The starting design is a 92-residue helical minibinder, and the modelling finds no convincing way to seat it on its target, a tetratricopeptide repeat protein from Sphingomonas aerolata. All the structures and binding outcomes here are computed, and none comes from an experiment.

The target sequence, possibly one domain of the protein, is: MARRASRDHPDRSARAALDGRRSGADRWRAGARPWLERALAQTPADSKARAEVLEKLGRRAEAVKLVETLRSETPHDRSLAALHARLLITQGQPGRARTVLAQ

The binder starts as: MSLKEILEEIIKRVDELEKEYDEKGLSDELLMDKVQDAVNELLEENADAPIEDFIKLALISLFVAESGFKVSEGGADVDEELEKIREYVRSA

The predicted pose of the binder on its target:
Amino acid sequence: MARRASRDHPDRSARAALDGRRSGADRWRAGARPWLERALAQTPADSKARAEVLEKLGRRAEAVKLVETLRSETPHDRSLAALHARLLITQGQPGRARTVLAQ
Amino acid sequence: MSLKEILEEIIKRVDELEKEYDEKGLSDELLMDKVQDAVNELLEENADAPIEDFIKLALISLFVAESGFKVSEGGADVDEELEKIREYVRSA
């Protein structure tokens, strides 16, 4: 998981088993997450850009729902199909991903 | 700044930080923190960039954060991660 630590924080040792990935979360939070959230606020609601930002934020169910909507409107868009398949694989549904890529 | 100029500046700062790392013996983790800071500074300075450019820069920031995490875990060679960052930036 991307939340593994680069720094030792005060008070971590007693709770390390549950929060052992906190330093990674701190770097993620300091680095990129606020910028992706700001980008999300500016993306058009029915856009591929929004789906990509949602994917990178880890909001996979929202990204899948949006991609399905977009694909109903543009069913031959290969980049949307690739995004859809990638999301399905990450969600543990590789059979569905294979069907998407075959279309 | 144009996206091209911003991307070139990222490369320049990575090169300067790598030189500092080699010369001063910075820890791998501190080097990656400094790379992250440089990218985030450029993001802040260009917060009004066109949305498509801003998304590319935010994705670069994420890439750097993920590289820093891997280096901090001892799971990645910092020299290799810097080169991956350069290649990612050049392909943007």

The first variant changes phenylalanine 69 to valine, in the binder's third helix. With no settled pose, Phe69 has no contacts to speak of. All told, this variant is predicted to bind far more strongly, and it becomes the best design so far. The binder now docks, with Val69 against the target's Ala25 and Trp28. A compact hydrophobic group probably lets the helix settle here more readily than the phenyl ring does.

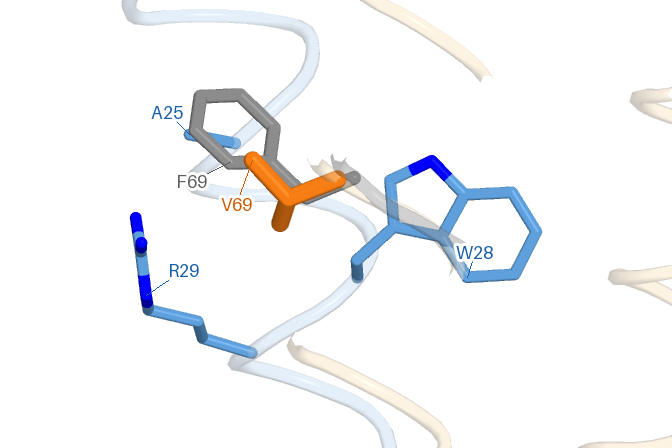
Phenylalanine 69 to valine near the target's Ala25, Trp28 and Arg29, with the old side chain gray, the new one orange and target residues blue. Only one of the repeated predictions is pictured each time, with dashes for its possible hydrogen bonds; the text goes by what most predictions agree on, which may be fewer bonds.

Next is glycine 68 to leucine, one position back, where the backbone hydrogen-bonds to the target's Trp28. Binding-wise, the variant is predicted to be severely impaired. No reliable docking remains, which suggests that the tryptophan lies too close to leave room for a bulky side chain.

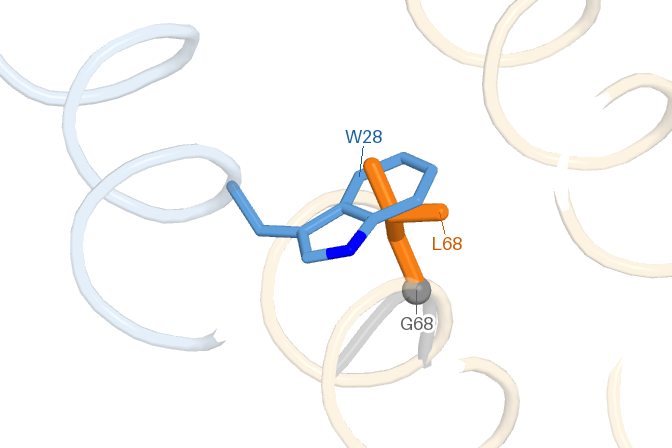
Glycine 68 to leucine beside the target's Trp28.

Alanine 47 to lysine alters a binder loop residue that just grazes the target's Arg38. I'd call it neutral for predicted binding, and it is not kept. Lys47 does lie along Arg38, but the extra contact may be offset by bringing two positive charges together.

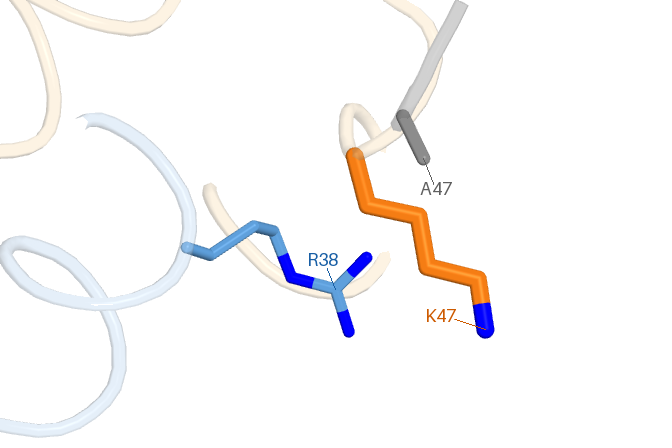
Alanine 47 to lysine beside the target's Arg38.

Serine 72 to aspartate changes a third-helix residue resting on the target's Trp28. As a result, predicted affinity is lost. Asp72 forms a salt bridge with the target's Arg27 and a backbone hydrogen bond to its Arg12, but the pose shifts and the binder's Met32, Asp33 and Gln36 lose their contacts with Trp28. The new interactions with arginines apparently cannot repay that loss.

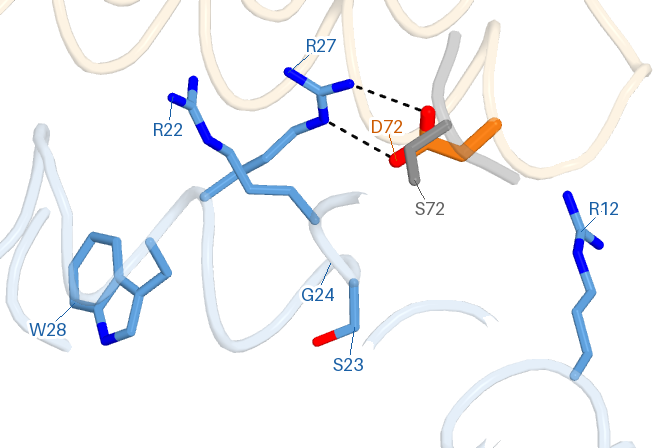
Serine 72 to aspartate with the target's Arg12, Arg22, Arg27 and Trp28.

Three mutations now come together: glutamate 23 to valine, glycine 25 to asparagine and valine 69 to threonine. The first two sites, in the first helix and following loop, make no lasting target contact, while Val69 touches the target's Ala25 and Trp28. Overall, this variant is predicted to bind more weakly. Positions 23 and 25 stay clear, Thr69 meets the target's Gly24 instead, and a shifted pose again costs the binder's Met32, Asp33 and Gln36 their hold on Trp28. I suspect the hydroxyl suits this greasy patch poorly, though the threonine is not tested alone.

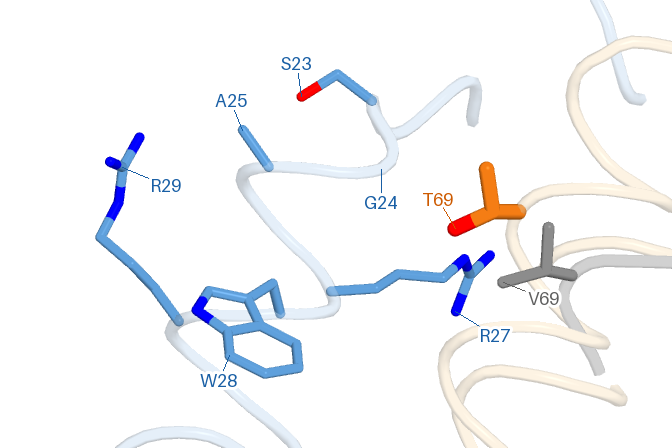
Valine 69 to threonine near the target's Gly24, Ala25 and Trp28.

Another variant combines aspartate 33 to serine, alanine 47 to lysine and serine 72 to threonine. The binder's Asp33, in the second helix, and Ser72 both lean on the target's Trp28, and Ala47 brushes its Arg38. Predicted binding is improved, and all three are carried forward. Ser33 only skims Trp28, Thr72 both touches and hydrogen-bonds to it, and Lys47 lies along Arg38 with a backbone hydrogen bond. The binder's Asp48 replaces its Glu44 as the salt-bridge partner of Arg38, its Glu73 engages the target's Ala25, and its Gly68 loses the bond to Trp28. Threonine's methyl and hydroxyl plausibly suit an indole, but I can't apportion the credit; the lysine alone was neutral.

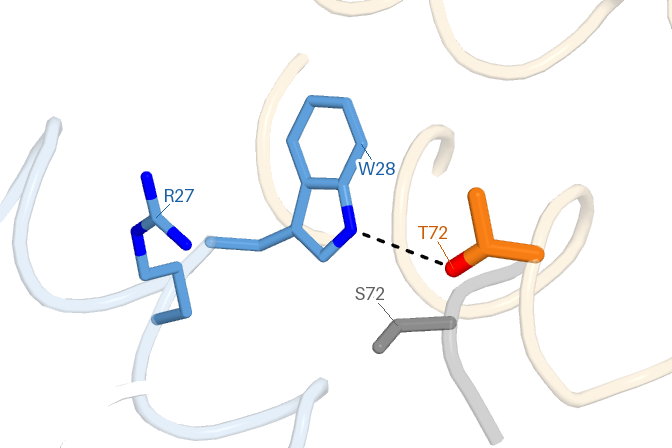
Serine 72 to threonine beside the target's Arg27 and Trp28.

On that background come leucine 43 to isoleucine, lysine 47 to alanine and valine 69 to tyrosine. These sites contact the target's Trp35, its Arg38, and its Ala25 and Trp28, respectively. I'd call the set neutral for predicted binding, and it is dropped. Ile43 stays on Trp35 and Ala47 hardly reaches Arg38. Tyr69 keeps valine's partners, adds the target's Gly24 and Arg21, and hydrogen-bonds to the latter's backbone. The pose shifts, and the binder's Asp48 and Glu73 lose their links to Arg38 and Ala25, so gains and losses may cancel. Since a ring can fit at 69, size alone cannot explain the trouble with phenylalanine.

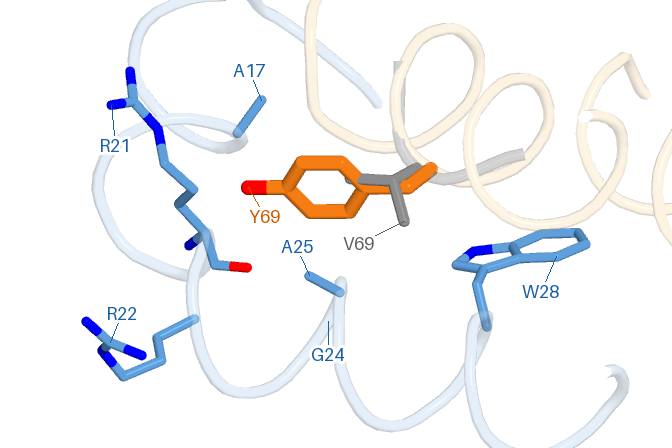
Valine 69 to tyrosine with the target's Arg21, Gly24, Ala25 and Trp28.

Aspartate 48 to asparagine removes the charge from the loop residue paired with the target's Arg38. Predicted affinity is neither gained nor lost, and Asp48 stays. Asn48 holds no lasting contact, so the salt bridge seems worth little, as is common for ion pairs exposed to water.

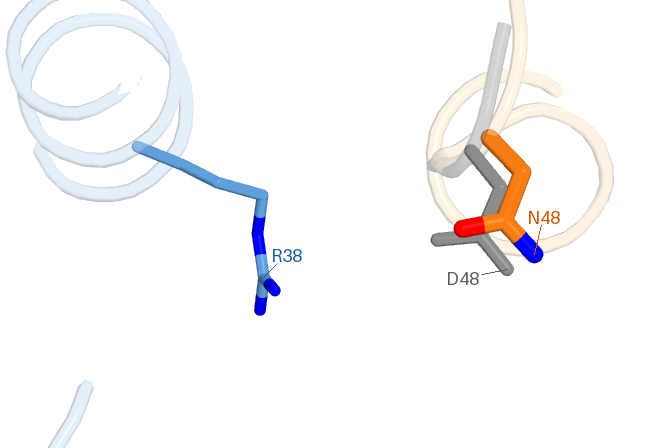
Aspartate 48 to asparagine near the target's Arg38.

Alanine 65 to aspartate replaces a third-helix methyl group sitting against the target's Trp28. All told, the variant is predicted to bind far more weakly. It has no dependable pose, probably because the site is too tight for a larger group, and burying a charge would add to the cost.

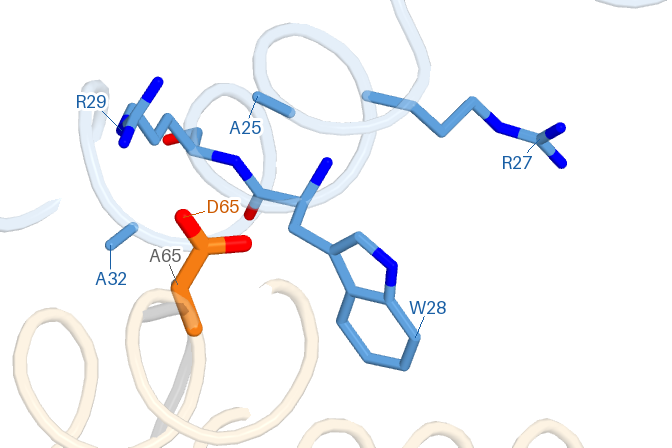
Alanine 65 to aspartate among the target's Ala25, Trp28, Arg29 and Ala32.

Leucine 43 to methionine changes a second-helix residue lying on the target's Trp35. In terms of predicted binding, the variant is impaired. Met43 still touches Trp35, but the binder's Ile51 loses contact with the target's Ala39. A branched side chain may brace this region better than a flexible one, which would fit isoleucine's presence in a neutral variant.

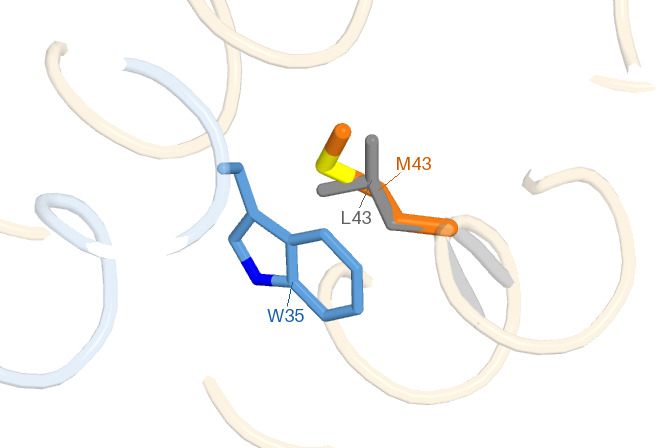
Leucine 43 to methionine against the target's Trp35.

Then comes glycine 68 to methionine, at a site that now only brushes the target's Trp28. I'd call it a heavy loser for predicted binding. As with leucine, the model cannot place the binder with any confidence. Even a flexible side chain seems too much, so glycine's value is probably the space it leaves.

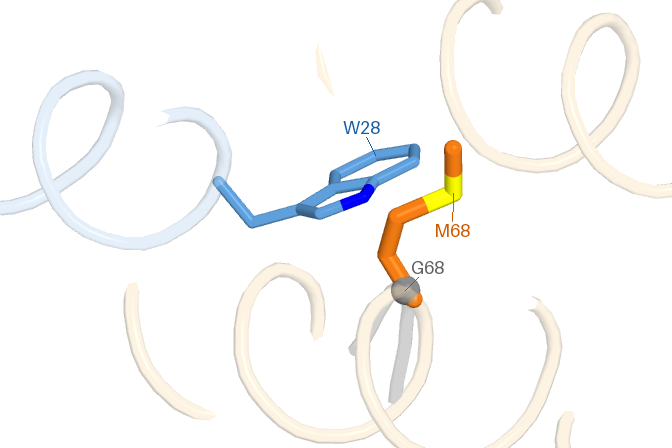
Glycine 68 to methionine beside the target's Trp28.

Glutamate 29 to lysine reverses a second-helix charge in marginal contact with the target's Trp28. The mutation leaves predicted affinity about where it was, and is not kept. Lys29 comes near the like charge of the target's Arg27, and the binder's Glu73 stops resting on the target's Ala25. This position is probably too peripheral for either to matter much.

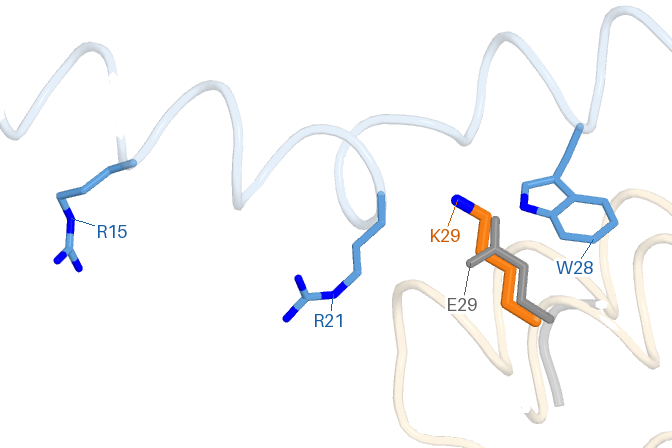
Glutamate 29 to lysine with the target's Arg15, Arg21 and Trp28.

The following variant joins glutamine 36 to arginine, isoleucine 55 to leucine and glutamate 73 to lysine. The binder's Gln36 touches the target's Trp28 and hydrogen-bonds to its backbone, Ile55 meets the target's Thr43 and Val53, and Glu73 lies on its Gly24 and Ala25, bonding to the Ala25 backbone. Altogether, the variant is predicted to bind much more weakly. Arg36 still touches Trp28, but both hydrogen bonds go, and Leu55 and Lys73 make only glancing contacts. The binder's Asn40, Asp48 and Ala65 lose interactions too. Adding positive charge against an arginine-rich target may hurt, but no single mutation can be blamed.

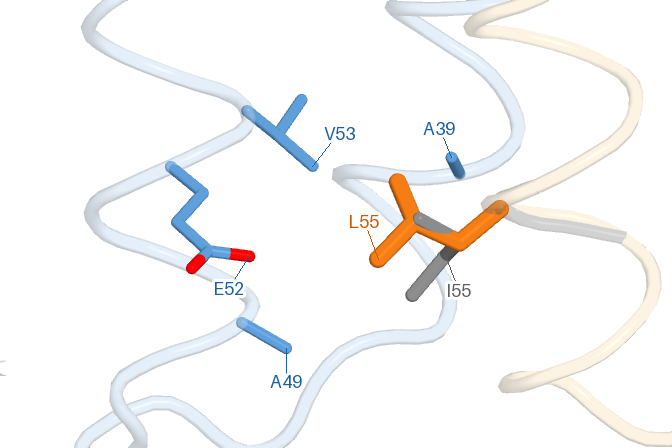
Isoleucine 55 to leucine near the target's Ala39, Ala49, Glu52 and Val53.

Leucine 59 to phenylalanine changes a third-helix residue whose only partner is the target's Lys56. Predicted binding is improved, making this the best design so far. Phe59 keeps Lys56 and reaches the target's Leu36, Glu52 and Val53, although the binder's Ile55 lets go of the target's Thr43. The ring likely fills a hydrophobic hollow between target helices that leucine leaves partly empty.

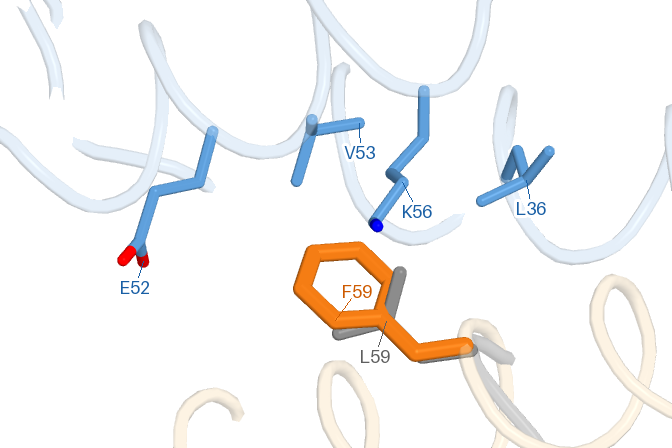
Leucine 59 to phenylalanine among the target's Leu36, Glu52, Val53 and Lys56.

Alanine 65 to tyrosine puts a ring where the methyl group meets the target's Trp28. I'd call this a major loser for predicted binding. No credible pose survives. With both a charged and an aromatic replacement failing, lack of room is the simplest explanation.

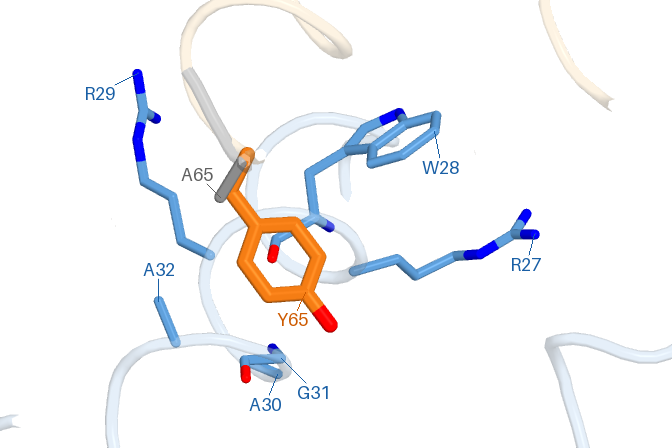
Alanine 65 to tyrosine near the target's Trp28, Arg29 and Ala32.

Isoleucine 51 to methionine alters a third-helix contact with the target's Ala39 and Gln42. Predicted affinity shows no real gain or loss, and Ile51 stays. Met51 keeps Gln42 and trades Ala39 for the target's Thr43 and Pro44, apparently an even exchange at the rim of the interface.

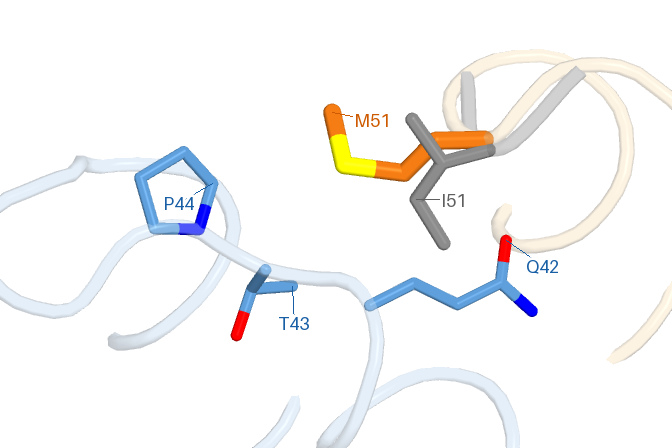
Isoleucine 51 to methionine beside the target's Gln42, Thr43 and Pro44.

The best design overall is the Phe59 variant, which also carries Ser33, Lys47, Val69 and Thr72. It has a confidently modelled interface and is predicted to bind far better than the starting design.

Its sequence is: MSLKEILEEIIKRVDELEKEYDEKGLSDELLMSKVQDAVNELLEENKDAPIEDFIKLAFISLFVAESGVKVTEGGADVDEELEKIREYVRSA

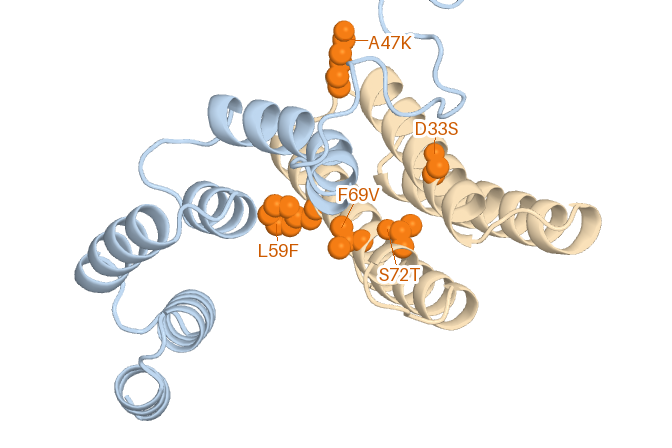
The final complex, with the target pale blue, the binder pale orange and side chains that differ from the start as orange spheres.

The predictions favor a binder whose second and third helices fit closely around the target's Trp28 and Trp35. Around Trp28, they favor very small binder residues at 65 and 68, a compact hydrophobe such as valine at 69, and a small hydroxyl side chain at 72, with Met32 and Gln36 completing the enclosure. Around Trp35, the binder supplies a branched hydrophobe at 43, along with Phe54, Ala58 and a hydrogen bond from Asn40. The patch formed by the target's Leu36, Val53 and Lys56 prefers phenylalanine to leucine at binder position 59.

The binder's Gln36, Asn40 and Glu73 hydrogen-bond to the target's backbone and look worth keeping, though none is tested alone. Charge at binder positions 29, 47 and 48 seems to matter little. The things to avoid are added bulk at 65 or 68, methionine at 43, and aspartate at 72, where a salt bridge comes at the expense of the fit around Trp28.